# Side-chain swaps in an antibody Fv against a bacterial COQ10 START domain protein

The target is a bacterial coenzyme Q-binding protein COQ10 START domain-containing protein: MKIYELNVSHQVNAPIEEVFDFFSKPENLSKITPAKMGFNVLTPSPIKMQRGALIEYTIKVFGLPLRWRTLITTYEPPKKFVDEQLKGPYSFWHHTHTFKPNKDGVLISDVVKYSIPLGILGRALHYIWIRNDLNRVFNYRKEVIDKIFTKNEVKKSKEHK

The starting Fv, numbered sequentially along each chain: VH: EVQLVQSGAEVKKPGASVKVSCKASGYTFTSYRLHWVRQAPGQGLEWIGYIITSNGRTTYRRKFQGRVTMTADTSTSTVYMELSSLRSEDTAVYYCARLTVGSYEKTYWGQGTLVTVSS VL: DVQVTQSPSSLSASVGDRVTITCRSSQSLSLNEKIKFLSWYLHKPGKAPQLLIYEASKRASGVPDRFSGSGSGTDFTLTISSLQPEDFATYYCQQSRSKTYTFGQGTKVEIK

Co-folded model of the target and the binder:
Amino acid sequence: MKIYELNVSHQVNAPIEEVFDFFSKPENLSKITPAKMGFNVLTPSPIKMQRGALIEYTIKVFGLPLRWRTLITTYEPPKKFVDEQLKGPYSFWHHTHTFKPNKDGVLISDVVKYSIPLGILGRALHYIWIRNDLNRVFNYRKEVIDKIFTKNEVKKSKEHK
Amino acid sequence: EVQLVQSGAEVKKPGASVKVSCKASGYTFTSYRLHWVRQAPGQGLEWIGYIITSNGRTTYRRKFQGRVTMTADTSTSTVYMELSSLRSEDTAVYYCARLTVGSYEKTYWGQGTLVTVSS
Amino acid sequence: DVQVTQSPSSLSASVGDRVTITCRSSQSLSLNEKIKFLSWYLHKPGKAPQLLIYEASKRASGVPDRFSGSGSGTDFTLTISSLQPEDFATYYCQQSRSKTYTFGQGTKVEIK
């Protein structure tokens, strides 16, 4: 089983508890996910975020809605939480969210470890697509988070990255 | 219970400065930014700016840029707002507030501080 | 700076009336279908302002169901379905889309 890793970080000029509280509410995830992905939380609100919390949602893969069930396996507010797939489109999914305060606010870090079904040929094709999709999702997430917390002027400070 | 307690009323002459304090309790002081909002007699609410208490970074409304300074003292859990070069138009009740960002359920406000600018 | 303008500036109403206040912004306050940077506040003389609605349509904790908000883009509405005696106050919309926040000029709701 080939394990891939996506490692992204994002500096946000905001207090750590403002940021952590936003991310720790699963109903906010749809707000920072591209609409094209059809992300919809099925678990009724409010969801108590804690170790052992079970969250179900749908996501569109190639236009088809799929159920995705995840478990919160670590919950250490305001610093860290981990979600892992119990059932969904991956063979393996482990997502670590880390929040580190610094002089410029909070550094948000996401480490996603995942594997893809369908053998060696399927892995090559799906990795090309899935990696690009994950990068799109996290780039969109960065843009939205900046607009929520830091309110940066988009037209004046175009990001090189 | 979250509380924001402000310093008492002030009377100032035009050209002077005023420094209003806001002491926070009932939560971790460095976990949220604090805002200042004022209301002049017969006028609506006017946002002045905020300070991120954990690192001292500020954002001010343009019309106050250069006249307002906000500071935070983490050892006393107190934020200060100083407004200089006072004019009669600056007569207002000044509020400190914890306004939420994103989907958050409550705001918390100080009791208000009346600043009167008269000759 | 993003400007927000309320209408009307004042109104007279009786207990039990349905009241509608509008807020128009100089720029879109919708980031996407799910994020709207508009809040509604109630303010009575001698009291601190009280949050009623956040994200254009969500009631703050403890706010009665007679208060509702709607809208997107540049046009937003606060509705009080059946006005109560405690609802006579000044109402403000407030944008948080830009670095600098802005309140509307206020709508005073008076007893008829």
């Amino acid at each position: 089983m080939k394990i891939y890793e996506l490692n992204v970080s994002h500096q946000v000029n905001a207090p750590i508890e403002e940021v952590f509280d936003f991310f720790s509410k699963p109903e906010n995830l749809s707000k920072i996910t591209p609409a094209k992905m059809g992300f919809n939380v099925l678990t009724p609100s409010p969801i108590k975020m804690q170790r052992g919390a079970l969250i179900e949602y749908t996501i569109k893969v190639f236009g088809l809605p799929l159920r995705w069930r995840t478990l919160i396996t670590t919950y250490e507010p305001p610093k860290k939480f981990v979600d892992e797939q119990l059932k969904g489109p991956y063979s393996f999914w482990h997502h670590t969210h880390t929040f580190k305060p610094n002089k410029d606010g909070v550094l948000i870090s996401d480490v996603v470890k995942y594997s893809i079904p369908l053998g060696i040929l399927g892995r090559a094709l799906h990795y090309i697509w899935i990696r690009n999709d994950l990068n799109r999702v996290f780039n969109y997430r960065k843009e939205v988070i900046d607009k929520i917390f830091t309110k940066n002027e988009v037209k004046k400070s175009k990001e090189h990255k | 219970e979250v509380q924001l307690v402000q310093s008492g009323a002030e009377v100032k002459k035009p050209g002077a400065s005023v420094k209003v304090s806001c002491k926070a309790s009932g939560y971790t002081f460095t976990s949220y930014r604090l805002h200042w909002v004022r209301q002049a007699p017969g006028q609506g609410l006017e946002w002045i700016g905020y300070i991120i208490t954990s690192n001292g970074r500020t954002t001010y409304r343009r019309k106050f840029q250069g006249r307002v300074t906000m500071t935070a003292d983490t050892s006393t859990s107190t934020v200060y707002m100083e407004l200089s070069s006072l004019r009669s138009e600056d007569t207002a009740v000044y509020y400190c507030a914890r306004l939420t960002v994103g989907s958050y359920e409550k705001t918390y406000w100080g009791q208000g501080t009346l600043v009167t600018v008269s000759s | 700076d993003v400007q927000v303008t309320q209408s009307p500036s004042s109104l007279s109403a009786s207990v039990g009336d349905r009241v509608t206040i509008t807020c128009r912004s100089s720029q879109s306050l919708s980031l996407n279908e799910k994020i709207k940077f508009l809040s509604w506040y109630l303010h009575k003389p001698g009291k601190a302002p009280q949050l009623l609605i956040y994200e254009a349509s969500k009631r703050a904790s403890g706010v009665p169901d007679r208060f509702s908000g709607s809208g997107s883009g540049t046009d937003f509405t606060l509705t009080i379905s059946s006005l109560q005696p405690e609802d006579f106050a000044t109402y403000y919309c407030q944008q948080s889309r830009s670095k600098t926040y802005t309140f509307g000029q206020g709508t005073k709701v008076e007893i008829k």

All structures and outcomes here are computed predictions, plausible but untested by experiment.

## Heavy-chain Arg57→Ser and light-chain Tyr101→Trp

Heavy-chain Arg57 lies against target Asp104 and forms a salt bridge with it, while light-chain Tyr101 only grazes target Lys151. For Arg57→Ser with Tyr101→Trp, predicted binding is higher, and this candidate becomes the baseline.

Ser57 hydrogen-bonds to target Asn13, as does nearby heavy-chain Asn55 now. Trp101 remains marginal. Short polar side chains around Asn13 may be worth more than the salt bridge, though neither swap is tested alone.

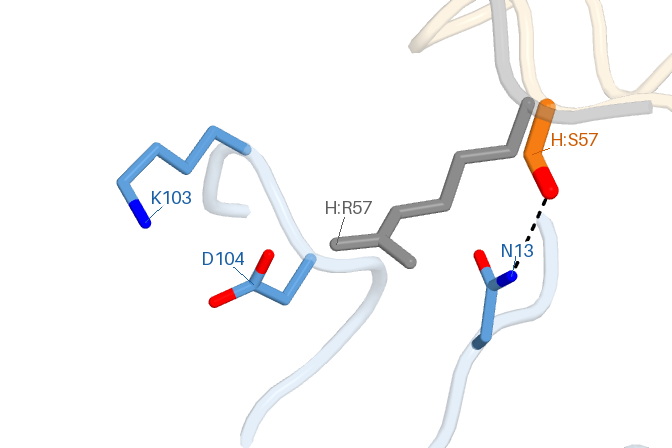
Heavy-chain Arg57→Ser near target Asn13, Lys103 and Asp104, with the old side chain gray, the new one orange and target residues blue. Each close-up shows one of several predicted models, with close polar atoms joined by dashes; the discussion ignores those that don't recur across predictions.

## Heavy-chain Ser31→Tyr

Heavy-chain Ser31 rests against target Glu17. With Ser31→Tyr in place, the Fv is predicted to outbind the baseline, so the swap is kept.

Tyr31 reaches target Ile16 and Pro78, and its backbone hydrogen-bonds to that of Glu17. Covering this nonpolar patch with a ring probably outweighs the contacts that other heavy-chain residues lose with target Glu18 and Asp21.

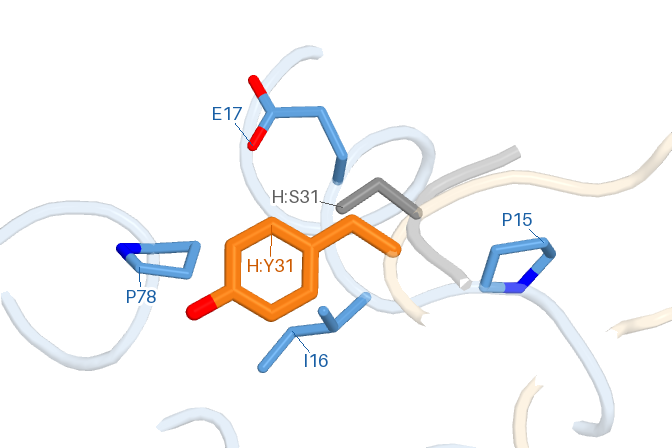
Heavy-chain Ser31→Tyr near target Ile16, Glu17 and Pro78.

## Heavy-chain Tyr32→Lys and light-chain Leu31→Trp

Heavy-chain Tyr32 touches target Glu17, and light-chain Leu31 touches target Lys147. The binding prediction for Tyr32→Lys with Leu31→Trp is a loss, and the baseline stands.

Lys32 adds a salt bridge to Glu17, and Trp31 adds contact with target Val144. These gains do not explain the result, although an exposed salt bridge often barely repays the cost of displacing water.

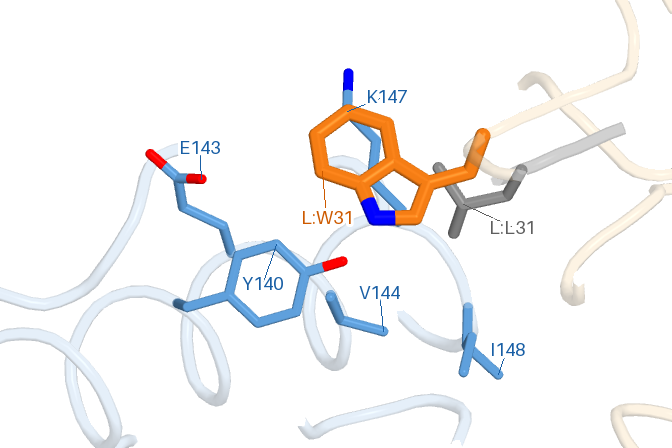
Light-chain Leu31→Trp near target Tyr140, Val144 and Lys147.

## Heavy-chain Gly102→Tyr

Heavy-chain Gly102, in CDR-H3, has no lasting contact with the target. Carrying Gly102→Tyr, the modelled complex appears about as stable as the baseline, and the swap is set aside.

The ring meets target Phe22 and Lys31. Losing glycine's backbone freedom may offset that added packing.

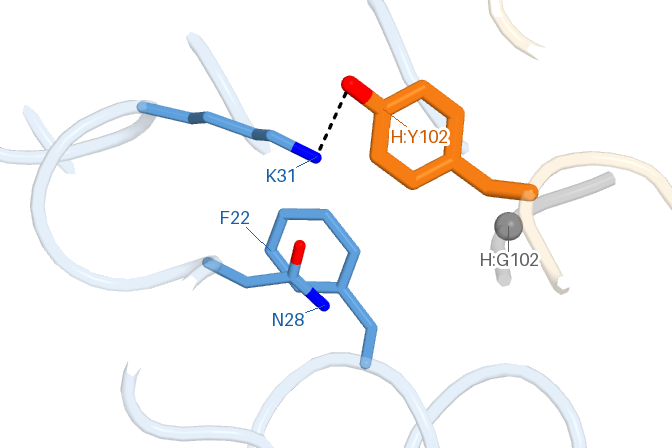
Heavy-chain Gly102→Tyr near target Phe22, Asn28 and Lys31.

## Heavy-chain Ser57→Lys and light-chain Glu55→Ala

Heavy-chain Ser57 hydrogen-bonds to target Asn13, and light-chain Glu55 forms a salt bridge with target Lys31. For Ser57→Lys with Glu55→Ala, predicted binding points sharply downward. Both swaps are dropped.

Lys57 pairs with target Asp104, but heavy-chain positions 55 and 57 lose their bonds to Asn13, and alanine cannot replace the light-chain salt bridge. Either disruption could be responsible.

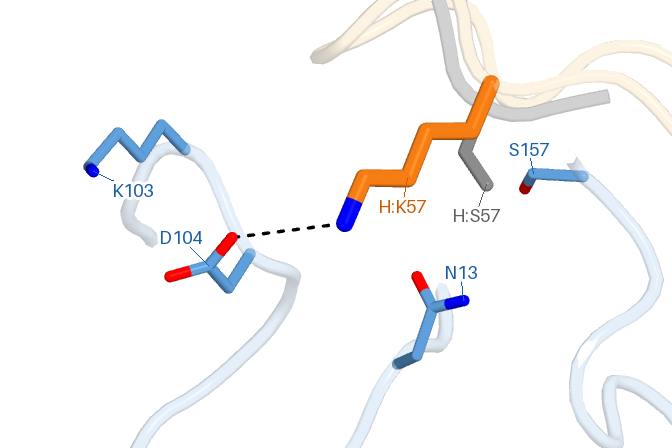
Heavy-chain Ser57→Lys near target Asn13 and Asp104.

## Heavy-chain Asn55→Tyr and light-chain Leu31→Trp

Heavy-chain Asn55 hydrogen-bonds to target Asn13 and the backbone of target Lys103, while light-chain Leu31 leans on target Lys147. With Asn55→Tyr and Leu31→Trp, predicted affinity falls steeply, so neither is retained.

Tyr55 bonds to Asn13 and the target Ala14 backbone, but the Lys103 bond disappears, as does heavy-chain Ser57's bond to Asn13. Trp31 spreads along the target helix from Tyr140 to Lys147. Tyrosine may crowd the polar network, though tryptophan, present in both this and an earlier losing candidate, is also suspect.

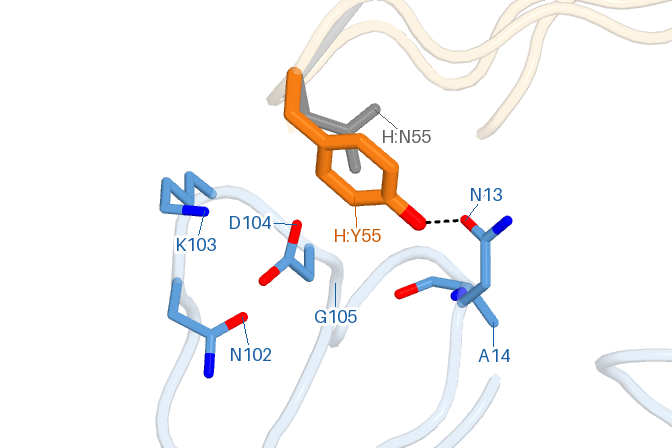
Heavy-chain Asn55→Tyr near target Asn13, Ala14 and Lys103.

## Heavy-chain Tyr31→Ile and light-chain Arg97→Tyr

Heavy-chain Tyr31 covers target Ile16 and Pro78, whereas light-chain Arg97 only brushes target Lys147 and Lys151. For Tyr31→Ile with Arg97→Tyr, computed binding is much lower, and the baseline holds.

Ile31 keeps the Ile16 contact and the backbone bond to target Glu17 but misses Pro78. Tyr97 hardly engages the target. Serine also missed Pro78, which suggests that the ring's reach matters, although the light-chain swap may contribute.

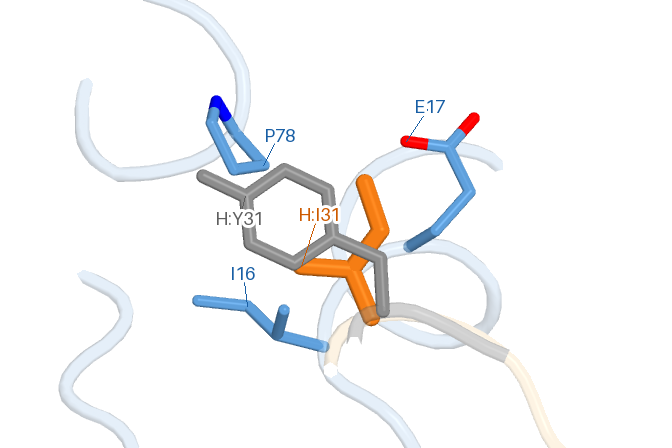
Heavy-chain Tyr31→Ile near target Ile16, Glu17 and Pro78.

## Light-chain Leu31→Val

Light-chain Leu31, in CDR-L1, sits against target Lys147. With Leu31→Val in place, the Fv is expected to roughly match the baseline, and leucine stays.

Valine preserves that contact, so a smaller aliphatic group seems sufficient.

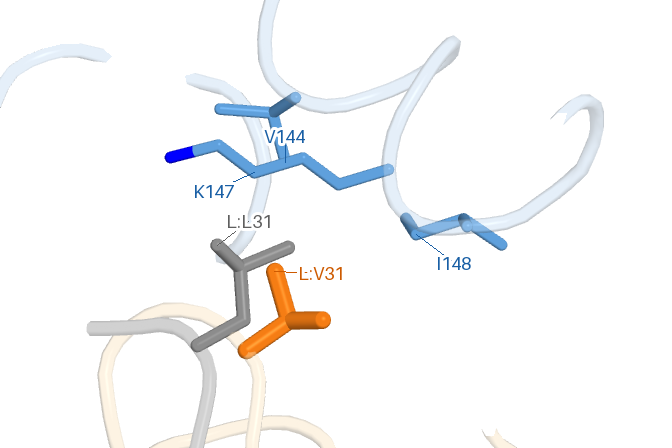
Light-chain Leu31→Val near target Val144, Lys147 and Ile148.

## Heavy-chain Arg33→Lys and light-chain Trp101→Phe

Heavy-chain Arg33 lies on target Pro15 and forms a salt bridge with target Glu18. Light-chain Trp101 skims target Lys151. The computed binding call for Arg33→Lys with Trp101→Phe is a loss, and both are discarded.

Lys33 retains both interactions, while Phe101 has no consistent target contact. The contacts offer no clear cause, though arginine's flat guanidinium group or tryptophan's bulk may support the fit.

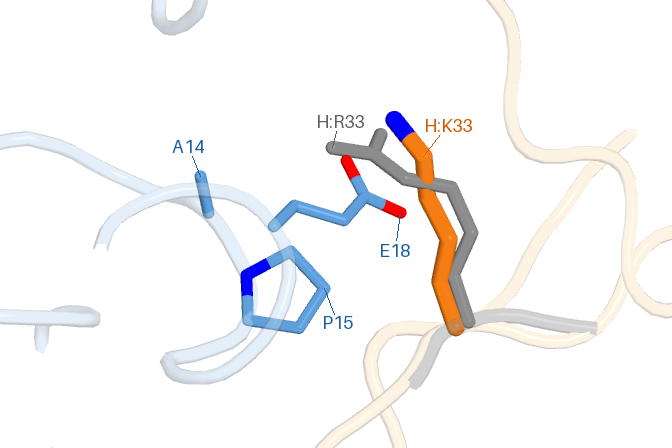
Heavy-chain Arg33→Lys near target Pro15 and Glu18.

## Light-chain Lys99→Leu

Light-chain Lys99, in CDR-L3, scarcely reaches target Thr150 and Lys151. Carrying Lys99→Leu, the complex is predicted to be about as stable as the baseline, so lysine remains.

Leucine settles against Lys151, but packing on a flexible loop lysine probably earns little.

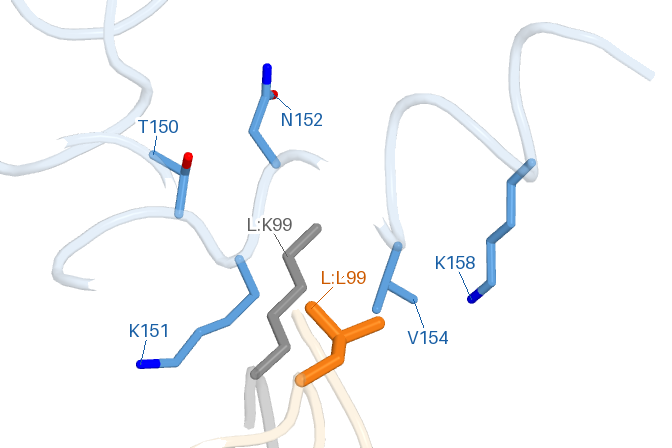
Light-chain Lys99→Leu near target Thr150 and Lys151.

## Heavy-chain Gly102→Tyr and Tyr104→Gln, with light-chain Arg97→Lys

Heavy-chain Gly102 lacks a stable partner, heavy-chain Tyr104 grazes target Lys25, and light-chain Arg97 grazes target Lys147 and Lys151. With Gly102→Tyr, Tyr104→Gln and Arg97→Lys together, the predicted direction of binding is upward. This candidate becomes the baseline.

Tyr102 now lies against target Phe22 and Ile148, both hydrophobic, and heavy-chain Arg33 and Val101 gain contact with target Glu18. Gln104 and Lys97 touch the target only lightly. Since Gly102→Tyr alone was neutral, the accompanying swaps seem to matter, perhaps by letting CDR-H3 seat differently.

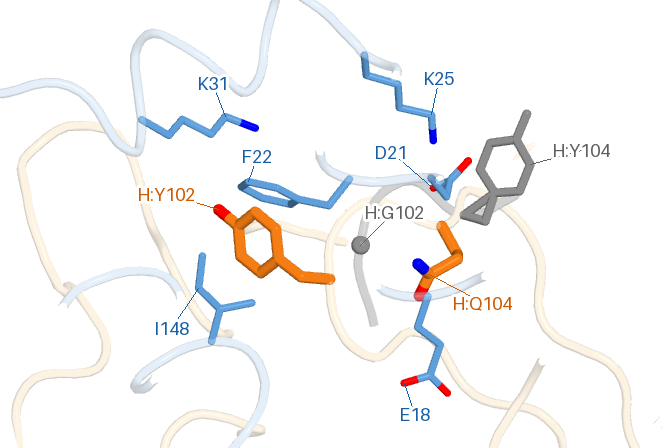
Heavy-chain Gly102→Tyr and Tyr104→Gln near target Glu18, Phe22, Lys25 and Ile148.

## Light-chain Ile35→Leu

Light-chain Ile35 presses against target Lys31. With Ile35→Leu, predicted affinity stays about where it was, and the swap is not adopted.

Leu35 also reaches target Ile148, but its CDR-L1 neighbours lose packing with target Val144 and Ser30. The changes plausibly cancel.

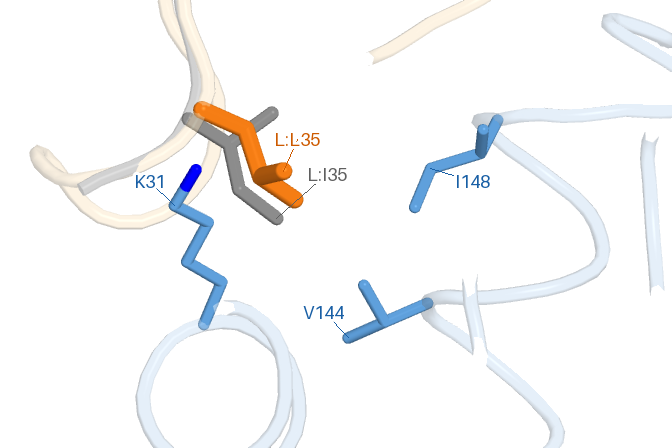
Light-chain Ile35→Leu near target Lys31, Val144 and Ile148.

## Heavy-chain Asn55→Asp, Ser57→Arg and Tyr102→Phe

Heavy-chain Asn55 and Ser57 both bond to target Asn13, Asn55 also holds the target Lys103 backbone, and heavy-chain Tyr102 contacts target Phe22 and Ile148. For Asn55→Asp, Ser57→Arg and Tyr102→Phe, modelled binding is far lower, leaving the baseline unchanged.

Asp55 lacks asparagine's side-chain donor and loses its hydrogen bonds, while Arg57 bonds to the Asn13 backbone. Phe102 preserves the ring contacts, so the CDR-H2 swaps are the likelier cause.

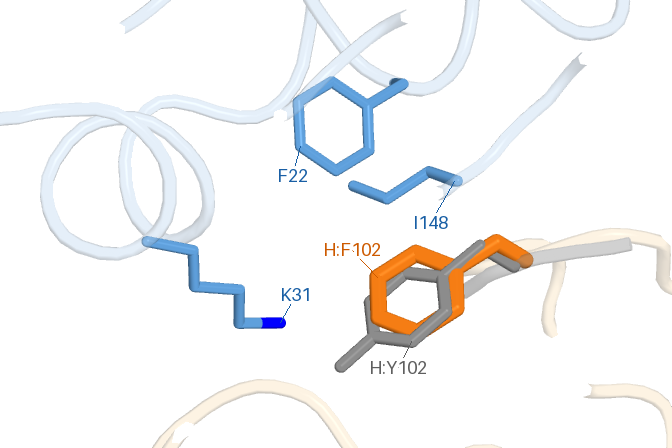
Heavy-chain Tyr102→Phe near target Phe22 and Ile148.

## Light-chain Lys34→Ser

Light-chain Lys34 hydrogen-bonds to target Ser30 and lies along target Lys31. With Lys34→Ser in place, the Fv is predicted to bind about as well as the baseline, which is retained.

Ser34 loses the bond and only brushes Lys31, suggesting that lysine's contacts contribute little.

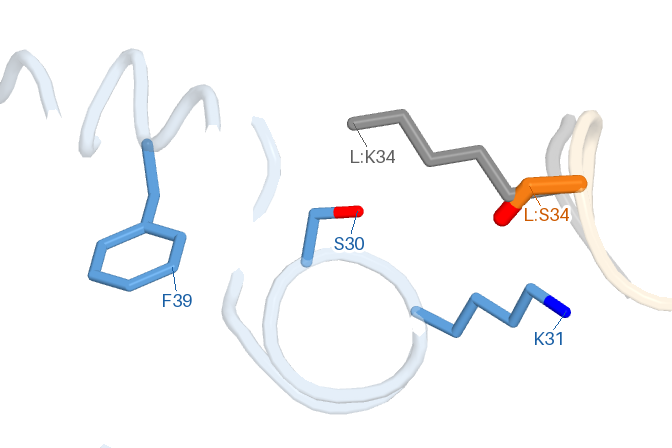
Light-chain Lys34→Ser near target Ser30, Lys31 and Phe39.

## The resulting Fv and what the target favors

The best design carries heavy-chain Ser31→Tyr, Arg57→Ser, Gly102→Tyr and Tyr104→Gln, plus light-chain Arg97→Lys and Tyr101→Trp. It is predicted to bind far better than the starting Fv, with a confidently modelled interface.

Its sequence: VH: EVQLVQSGAEVKKPGASVKVSCKASGYTFTYYRLHWVRQAPGQGLEWIGYIITSNGSTTYRRKFQGRVTMTADTSTSTVYMELSSLRSEDTAVYYCARLTVYSQEKTYWGQGTLVTVSS VL: DVQVTQSPSSLSASVGDRVTITCRSSQSLSLNEKIKFLSWYLHKPGKAPQLLIYEASKRASGVPDRFSGSGSGTDFTLTISSLQPEDFATYYCQQSKSKTWTFGQGTKVEIK

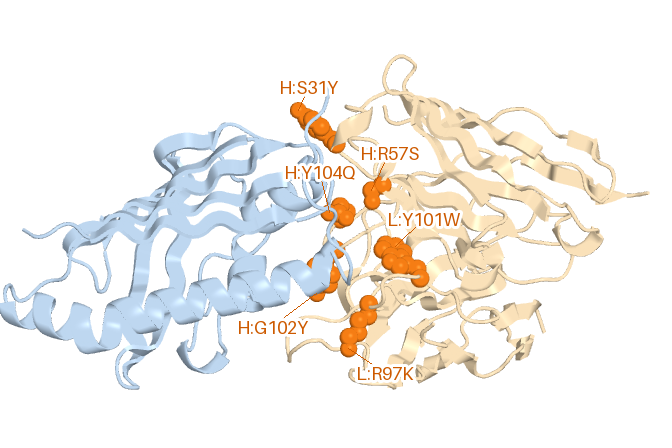
The final complex, with the target pale blue, the Fv pale orange and the changed side chains as orange spheres.

On the heavy chain, the predictions favor an aromatic ring at 31 that reaches target Ile16 and Pro78, the only gain traced to a single swap. Grouped swaps point to arginine at 33 facing target Glu18, and to small, neutral hydrogen-bonding residues at 55 and 57 around target Asn13. They also favor a ring at 102 against target Phe22 and Ile148, when accompanied by heavy-chain Gln104 and light-chain Lys97.

On the light chain, they favor keeping Glu55 opposite target Lys31 and modest aliphatic residues at 31 and 35, while 34 and 99 tolerate the changes tried.

The losing combinations argue against bulk or negative charge at heavy-chain 55, long cationic side chains at heavy-chain 57, lysine at heavy-chain 32 and tryptophan at light-chain 31. Extra contacts or a new salt bridge do not by themselves ensure better predicted binding.